The binder covered a surface of a bacterial polymerase beta nucleotidyltransferase domain-containing protein where a helix near the N-terminus lies beside the C-terminal strand. The binder was a nanobody of 123 residues, with three variable loops, CDR1 to CDR3. All structures and outcomes were computed, and none was confirmed by experiment.

Target sequence: MLQVSATDKILFEIVERIRKFLDPERVILFGSRARGSAQPESDFDLLVIKKSDQPRYKRSAPLYTALADLPVEVEVMVYTPDEVREWSQVPQAFITTALREGKVLYEK

Starting nanobody: QVQLQESGGGLVQPGGSLRLSCAASGFTVSNYAMNWVRQAPGEGREWVSSISVFGGMTYYADSVKGRFTIARDNVKNTLYLLMDSLKSDDTAVYYCARARFLSYRSEDDLDSWGQGTQVTVSS

This is the structural model for those sequences.
């Protein structure tokens, strides 16, 4: 039994592409769409948690190619589990806010 | 640690109403898609209802559409199932479950379950 709204279809496609590409531990939607303040044209802001030996600025670039033909703008940040743990004790850090307010789209 | 605790079950006559509650701890209910699943005696588990991670989209099994309502209270961190026009076929243990994915496809998409609450519809 498959239950997907039109909005959920776009999110489902985004998550499935990310899952196939890098097999993440978690995918979280944050920002205005997670807060419920988004406009129809607002970006989809995604936090992807995956172990990686690459520096942060290199982790997301290949995903933009995989997501490029979608009819929505997607911003992706890739953090490692260690980075999440390191910053989770800092209440005002970006990652702590994203985890507190974010919507979990996938969790392995 | 993630915990889900159902309550509100009981014995009710056909046509009656009940409200089930699922208190969550160890996570924020509004950050996950949440589900109700039921199991009648001697049968497999049957998905009943889901509320999307956004909270505005709700989904129901055909057997309960128009009679059941899923809702959540973000302040109390609690999921609800409002059940109206109950039938004997609704007799089951009702489970609250957290999804690991934005939509329900199978029990494998549900990573945390409560212990269940018994609903019995009998004249």
């Amino acid at each position: 039994m498959l239950q997907v709204s039109a909005t959920d279809k776009i999110l489902f496609e985004i998550v499935e592409r990310i899952r196939k590409f890098l097999d993440p531990e978690r995918v979280i939607l944050f920002g205005s769409r997670a807060r419920g303040s988004a406009q129809p044209e607002s970006d989809f802001d995604l936090l992807v948690i995956k172990k990686s030996d690459q520096p942060r600025y290199k982790r997301s670039a290949p995903l933009y190619t995989a997501l490029a033909d979608l009819p929505v703008e997607v911003e992706v940040m890739v953090y490692t589990p260690d980075e999440v743990r390191e910053w989770s004790q800092v209440p005002q850090a970006f990652i702590t806010t994203a985890l507190r307010e974010g919507k979990v789209l996938y969790e392995k | 640690q993630v915990q889900l605790q159902e309550s509100g079950g009981g014995l009710v006559q056909p046509g009656g109403s009940l409200r089930l509650s699922c208190a969550a701890s160890g996570f924020t209910v509004s950050n996950y898609a949440m589900n109700w699943v039921r199991q009648a005696p001697g049968e497999g588990r049957e998905w009943v209802s889901s509320i999307s991670v956004f909270g505005g989209m709700t989904y129901y099994a055909d057997s309960v559409k128009g009679r059941f309502t899923i809702a959540r209270d973000n302040v109390k961190n609690t999921l609800y199932l409002l059940m109206d026009s109950l039938k004997s076929d609704d007799t089951a243990v009702y489970y609250c479950a957290r999804a690991r994915f934005l939509s329900y496809r199978s029990e494998d998409d549900l990573d945390s379950w409560g212990q269940g609450t018994q609903v019995t519809v009998s004249s």

Numbering runs sequentially along each chain and follows no antibody scheme. Each variant was made by mutating the running best, initially the starting nanobody.

## Variant 1

With histidine in place of Tyr59 and asparagine in place of Leu102, the nanobody was predicted to bind far less tightly than the starting design. In CDR3, Leu102 had rested against target Leu11 and Phe12 and formed a backbone hydrogen bond with target Leu105, whereas Tyr59 in CDR2 only grazed the surface. The variant could not be placed reliably. A polar amide would suit that hydrophobic patch poorly, although neither mutation was tested alone.

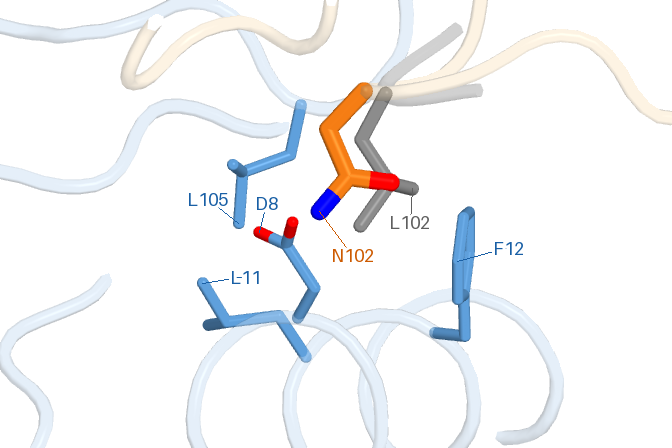
Asparagine (orange) in place of Leu102 (gray), with target Asp8, Leu11, Phe12 and Leu105 (blue). In every panel, a dashed line is a polar contact in that particular model; the text goes by what most predictions agree on, which may be fewer bonds.

## Variant 2

Asparagine in place of Val53, with threonine in place of Met57, gave a large predicted loss in affinity. Of these CDR2 residues, Val53 had leaned on target Lys103, while Met57 had no consistent partner. No dependable complex emerged, leaving the cause unresolved.

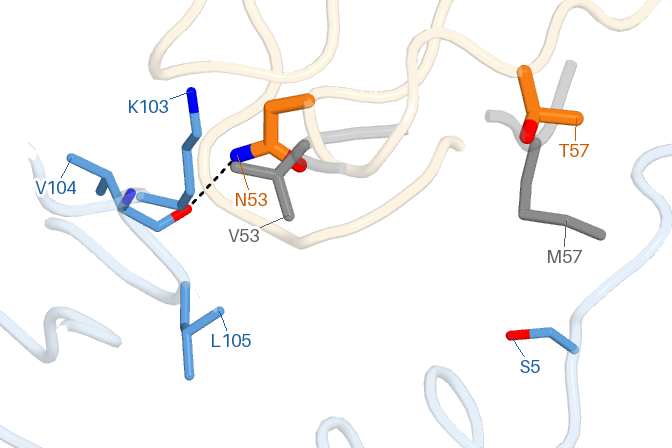
Asparagine in place of Val53 and threonine in place of Met57, with target Lys103, Val104 and Leu105.

## Variant 3

The computed outcome of tyrosine in place of Arg98 was a large loss of target engagement. This CDR3 arginine had formed a salt bridge with target Glu107. Neutral tyrosine cannot supply that charge, which may explain why the binding mode became uncertain.

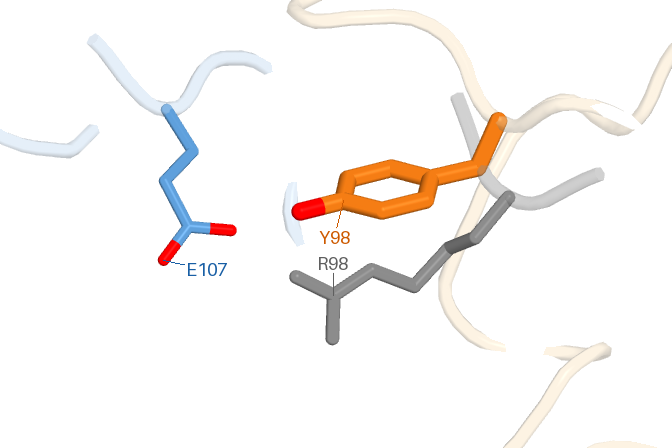
Tyrosine in place of Arg98, with target Glu107.

## Variant 4

Set against the running best, the variant with phenylalanine in place of Leu102 was far superior in predicted binding. It retained leucine's contacts and backbone hydrogen bond and added packing against target Asp8 and Leu105, suggesting that the larger ring better filled the space between helix and strand. Elsewhere, binder Trp47, Arg100 and Phe101 gained contacts with target Leu2, Tyr106 and Arg19, respectively. This variant became the running best.

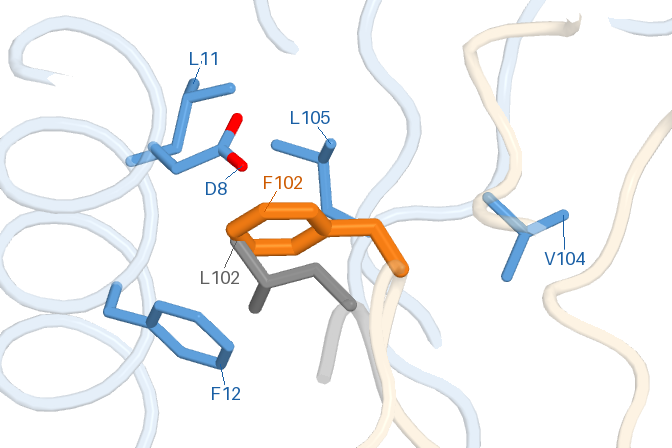
Phenylalanine in place of Leu102, with target Asp8, Leu11, Phe12 and Leu105.

## Variant 5

Serine in place of Phe101 greatly underperformed the running best in the prediction. The CDR3 ring had lain against target Phe12, Val15, Arg19 and Tyr106, whereas serine merely brushed target Leu105 and Tyr106. This site appeared to need a broad nonpolar side chain.

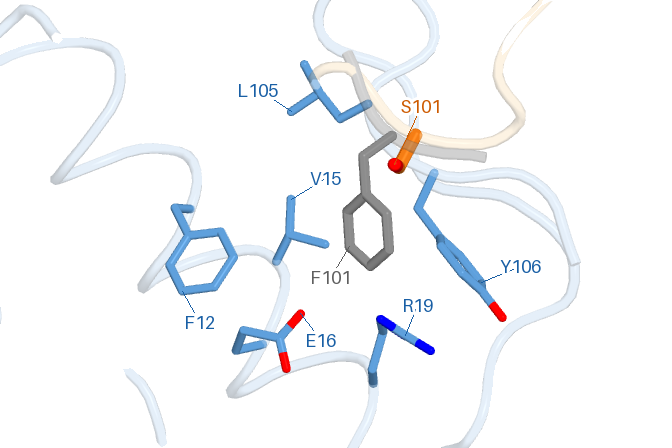
Serine in place of Phe101, with target Phe12, Val15, Arg19 and Tyr106.

## Variant 6

With isoleucine in place of Phe54, the nanobody was predicted to bind about as tightly as the running best, which was retained. The smaller CDR2 residue still met target Lys103 and Leu105 but no longer reached target Leu11 or Leu29, so the ring's extra reach seemed dispensable.

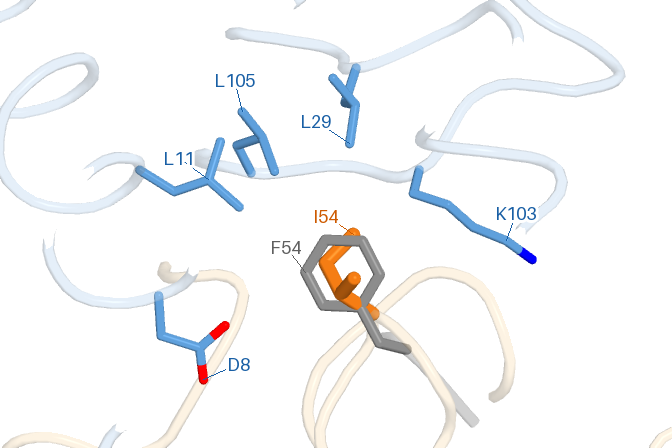
Isoleucine in place of Phe54, with target Leu11, Leu29, Lys103 and Leu105.

## Variant 7

A large loss in affinity was expected from asparagine in place of Tyr32 together with glutamine in place of Val53. In CDR1, Tyr32 had covered target Val104 and hydrogen-bonded to target Glu107, while binder Val53 had touched target Lys103. Both mutations traded nonpolar surface for an amide, but without a trustworthy model of the complex neither could be singled out.

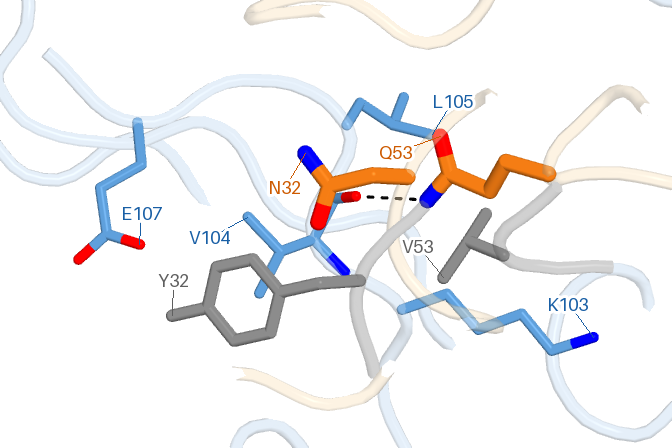
Asparagine in place of Tyr32 and glutamine in place of Val53, with target Lys103, Val104 and Glu107.

## Variant 8

The modelled outcome of asparagine in place of Phe54 and lysine in place of Arg100 was a loss of engagement. Asn54 kept none of the ring's contacts. In CDR3, Lys100 preserved packing with target Tyr106 and backbone pairing with target Glu107, but lacked arginine's hydrogen bond to the backbone of target Lys108. Either change could have contributed.

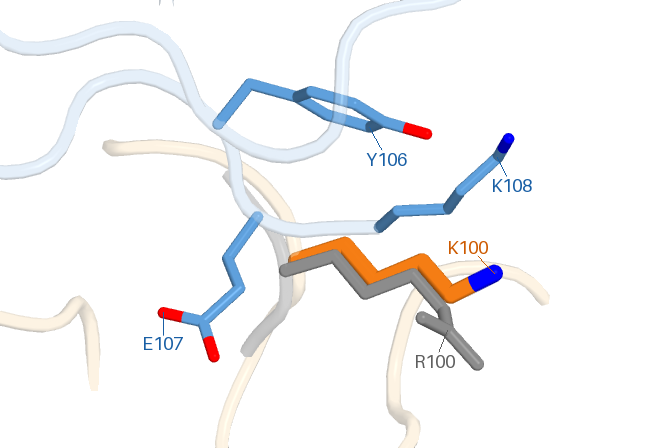
Lysine in place of binder Arg100, with target Tyr106, Glu107 and Lys108.

## Variant 9

Compared with the running best, histidine in place of Arg105 gave inferior predicted binding. This CDR3 arginine had lain against target Phe12 and formed a salt bridge with target Glu16, despite the nearby positive charge of target Arg19. Histidine kept only the Phe12 contact, and binder Ser103 lost its own contact with that ring. The lost interactions, with nothing to offset them, plausibly explained the decline.

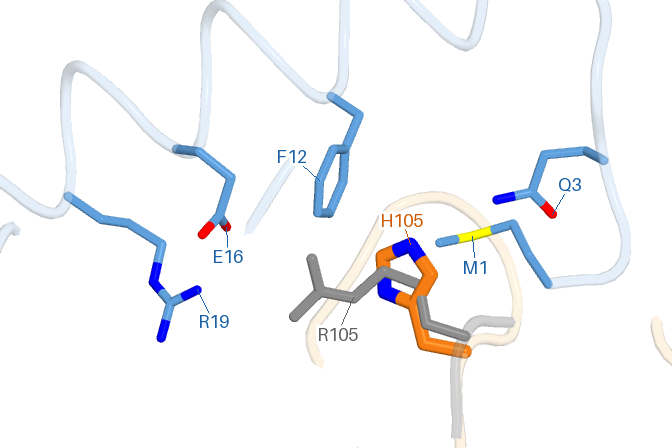
Histidine in place of Arg105, with target Phe12, Glu16 and Arg19.

## Variant 10

Tyrosine in place of Arg100, combined with valine in place of Phe102, fell far short of the running best in computed binding. Both original residues had paired their backbones with the target strand, and the variant found no convincing placement. Valine was probably too short for a site where phenylalanine had surpassed leucine, though tyrosine may also have contributed.

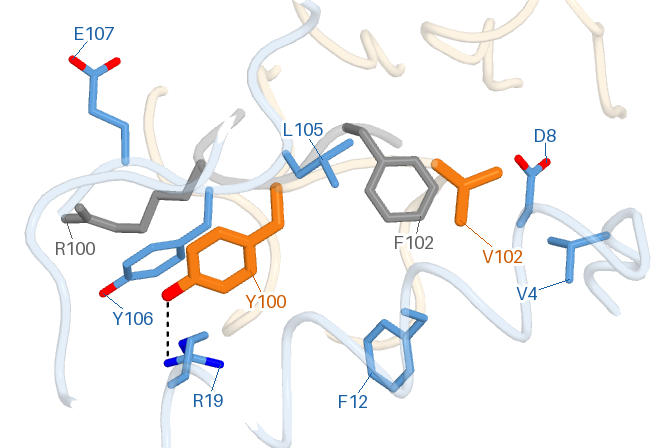
Tyrosine in place of binder Arg100 and valine in place of Phe102, with target Phe12, Leu105, Tyr106 and Glu107.

## Variant 11

With isoleucine in place of Val53 and asparagine in place of Arg105, the nanobody was predicted to bind far less tightly. Ile53 still touched target Lys103, but Asn105 lost the salt bridge and scarcely reached target Phe12. Binder Phe54, Arg100 and Phe101 also lost contacts, suggesting a wider loosening of the interface.

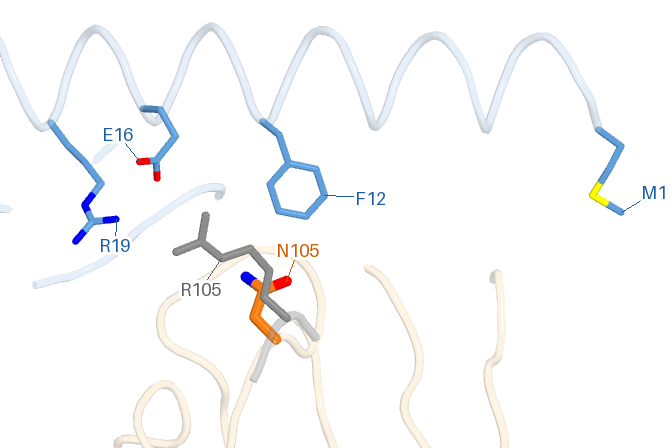
Asparagine in place of Arg105, with target Phe12, Glu16 and Arg19.

## Variant 12

Proline in place of Arg105 brought a large predicted drop in affinity. Proline made no lasting contact with the target, and binder Phe101 again parted from target Phe12. Besides lacking reach, proline restricts the backbone and may have distorted CDR3.

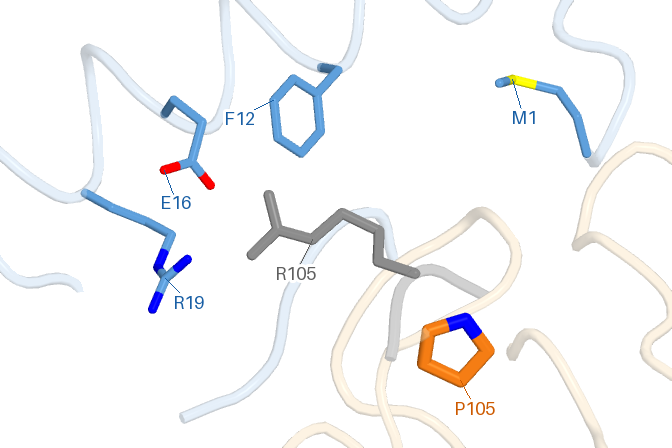
Proline in place of Arg105, with target Phe12, Glu16 and Arg19.

## Variant 13

The computed outcome of isoleucine in place of Phe54 and valine in place of Ser103 was improved engagement. Ile54 sat against target Leu29, Lys103 and Leu105. In CDR3, Val103 kept serine's contact with target Phe12 and also reached target Val4. Because isoleucine alone had made little difference, the gain probably came from valine's added nonpolar surface, alone or in combination. Both mutations were carried forward.

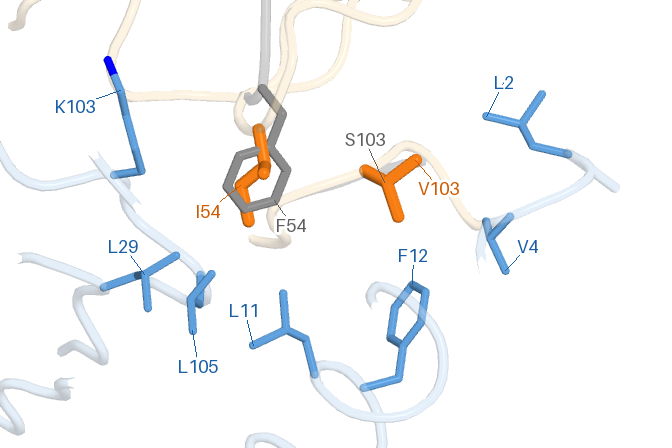
Isoleucine in place of Phe54 and valine in place of Ser103, with target Val4, Phe12, Leu29 and Leu105.

## Variant 14

Against the new running best, aspartate in place of Asn31 with glutamate in place of Val103 was far inferior in modelled binding. In CDR1, Asp31 kept the backbone pairing with target Val104 but lost asparagine's hydrogen bonds to the backbone of target Arg100 and Gly102. Binder Glu103 gave up the contact with target Val4 and brought a negative charge near target Asp8. Repulsion there was plausible, but the two effects were not separated.

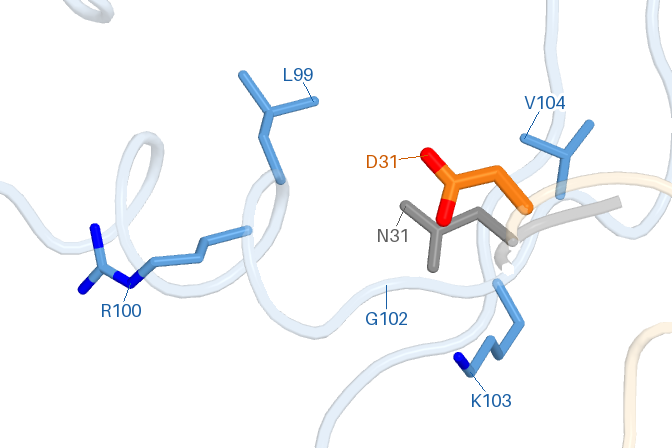
Aspartate in place of Asn31, with target Arg100, Gly102 and Val104.

## Variant 15

Leucine in place of Asn31, with histidine in place of Tyr32, roughly matched the running best in predicted binding and was not carried forward. Leu31 retained the backbone pairing and exchanged asparagine's other hydrogen bonds for packing against target Gly102. His32 stayed on target Val104 but left target Glu107. These CDR1 side-chain hydrogen bonds therefore seemed replaceable.

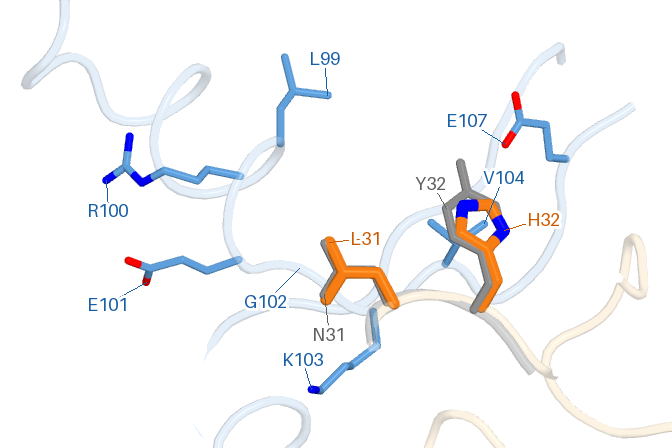
Leucine in place of Asn31 and histidine in place of Tyr32, with target Gly102, Val104 and Glu107.

## Variant 16

With tryptophan in place of Phe101 and isoleucine in place of Arg105, the nanobody was predicted to bind more tightly than the running best. Trp101 kept the contacts with target Val15, Arg19 and Tyr106 and extended over target Phe12 and Glu16. Ile105 surrendered the salt bridge but nestled against target Met1 and Phe12, and removed a positive charge near target Arg19. Broader packing apparently outweighed the lost ion pair, although neither mutation could be credited alone. This variant became the running best.

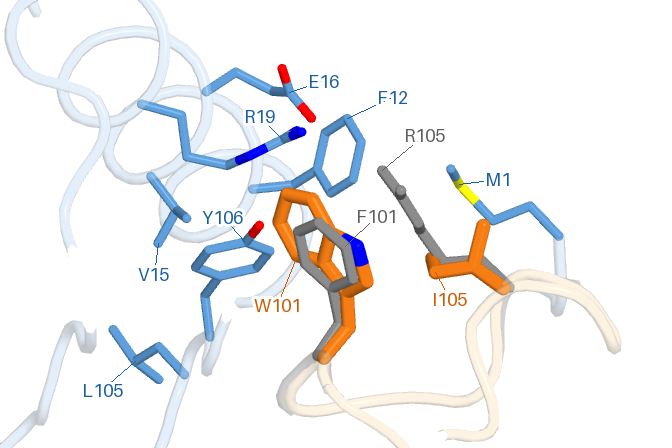
Tryptophan in place of Phe101 and isoleucine in place of Arg105, with target Met1, Phe12, Glu16, Arg19 and Tyr106.

## Variant 17

Valine in place of both Tyr104 and Ile105 produced a large loss in expected affinity. In CDR3, Tyr104 had rested on target Leu2, which its replacement only skimmed, and binder Val105 no longer held target Met1 or Phe12. The shorter side chains seemed unable to span these gaps.

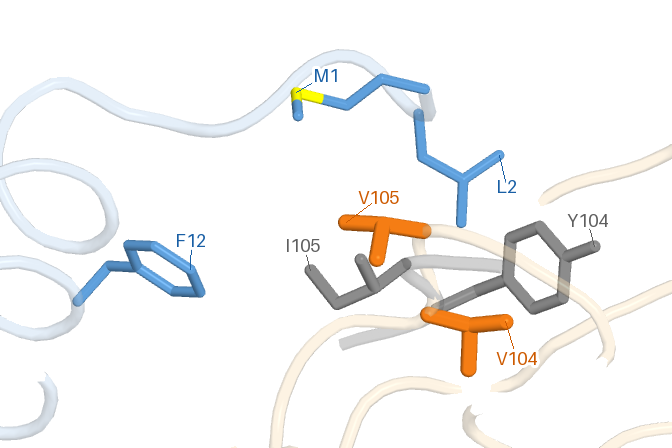
Valine in place of both Tyr104 and Ile105, with target Met1, Leu2 and Phe12.

## The resulting design

Variant 16 was the best overall, with predicted binding far better than that of the starting nanobody. It differed from the start by carrying Ile54, Trp101, Phe102, Val103 and Ile105.

Final nanobody: QVQLQESGGGLVQPGGSLRLSCAASGFTVSNYAMNWVRQAPGEGREWVSSISVIGGMTYYADSVKGRFTIARDNVKNTLYLLMDSLKSDDTAVYYCARARWFVYISEDDLDSWGQGTQVTVSS

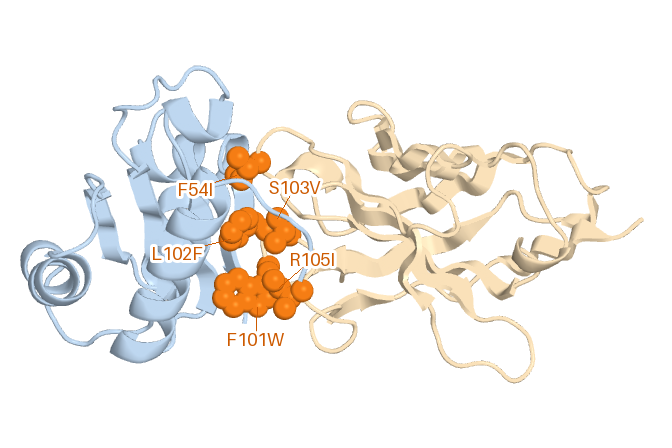
The final complex, with the target in pale blue, the binder in pale orange and side chains that differ from the start as orange spheres.

The predictions favored a binder that paired its backbone with the target strand, through binder positions 31, 100 and 102, and covered the adjoining helix with large hydrophobic CDR3 side chains. The clearest preferences were phenylalanine at binder position 102 and an aromatic ring at 101. The favored designs also had valine at 103, tyrosine at 104 and nonpolar residues at 53 and 54. Binder position 105 fared best when it reached target Phe12 and made a further contact, as arginine and isoleucine did. Binder Arg98 mattered in the starting design, although its salt bridge was not among the final contacts, and CDR1 tolerated some change when its backbone pairing and packing survived.

The predictions disfavored a small polar residue at binder position 101, tyrosine at 98, and histidine or proline at 105. With less certainty, because the mutations came in pairs, they also argued against shortening binder positions 102, 104 or 105, placing amides at 32, 53 or 54, and bringing an acidic side chain close to target Asp8.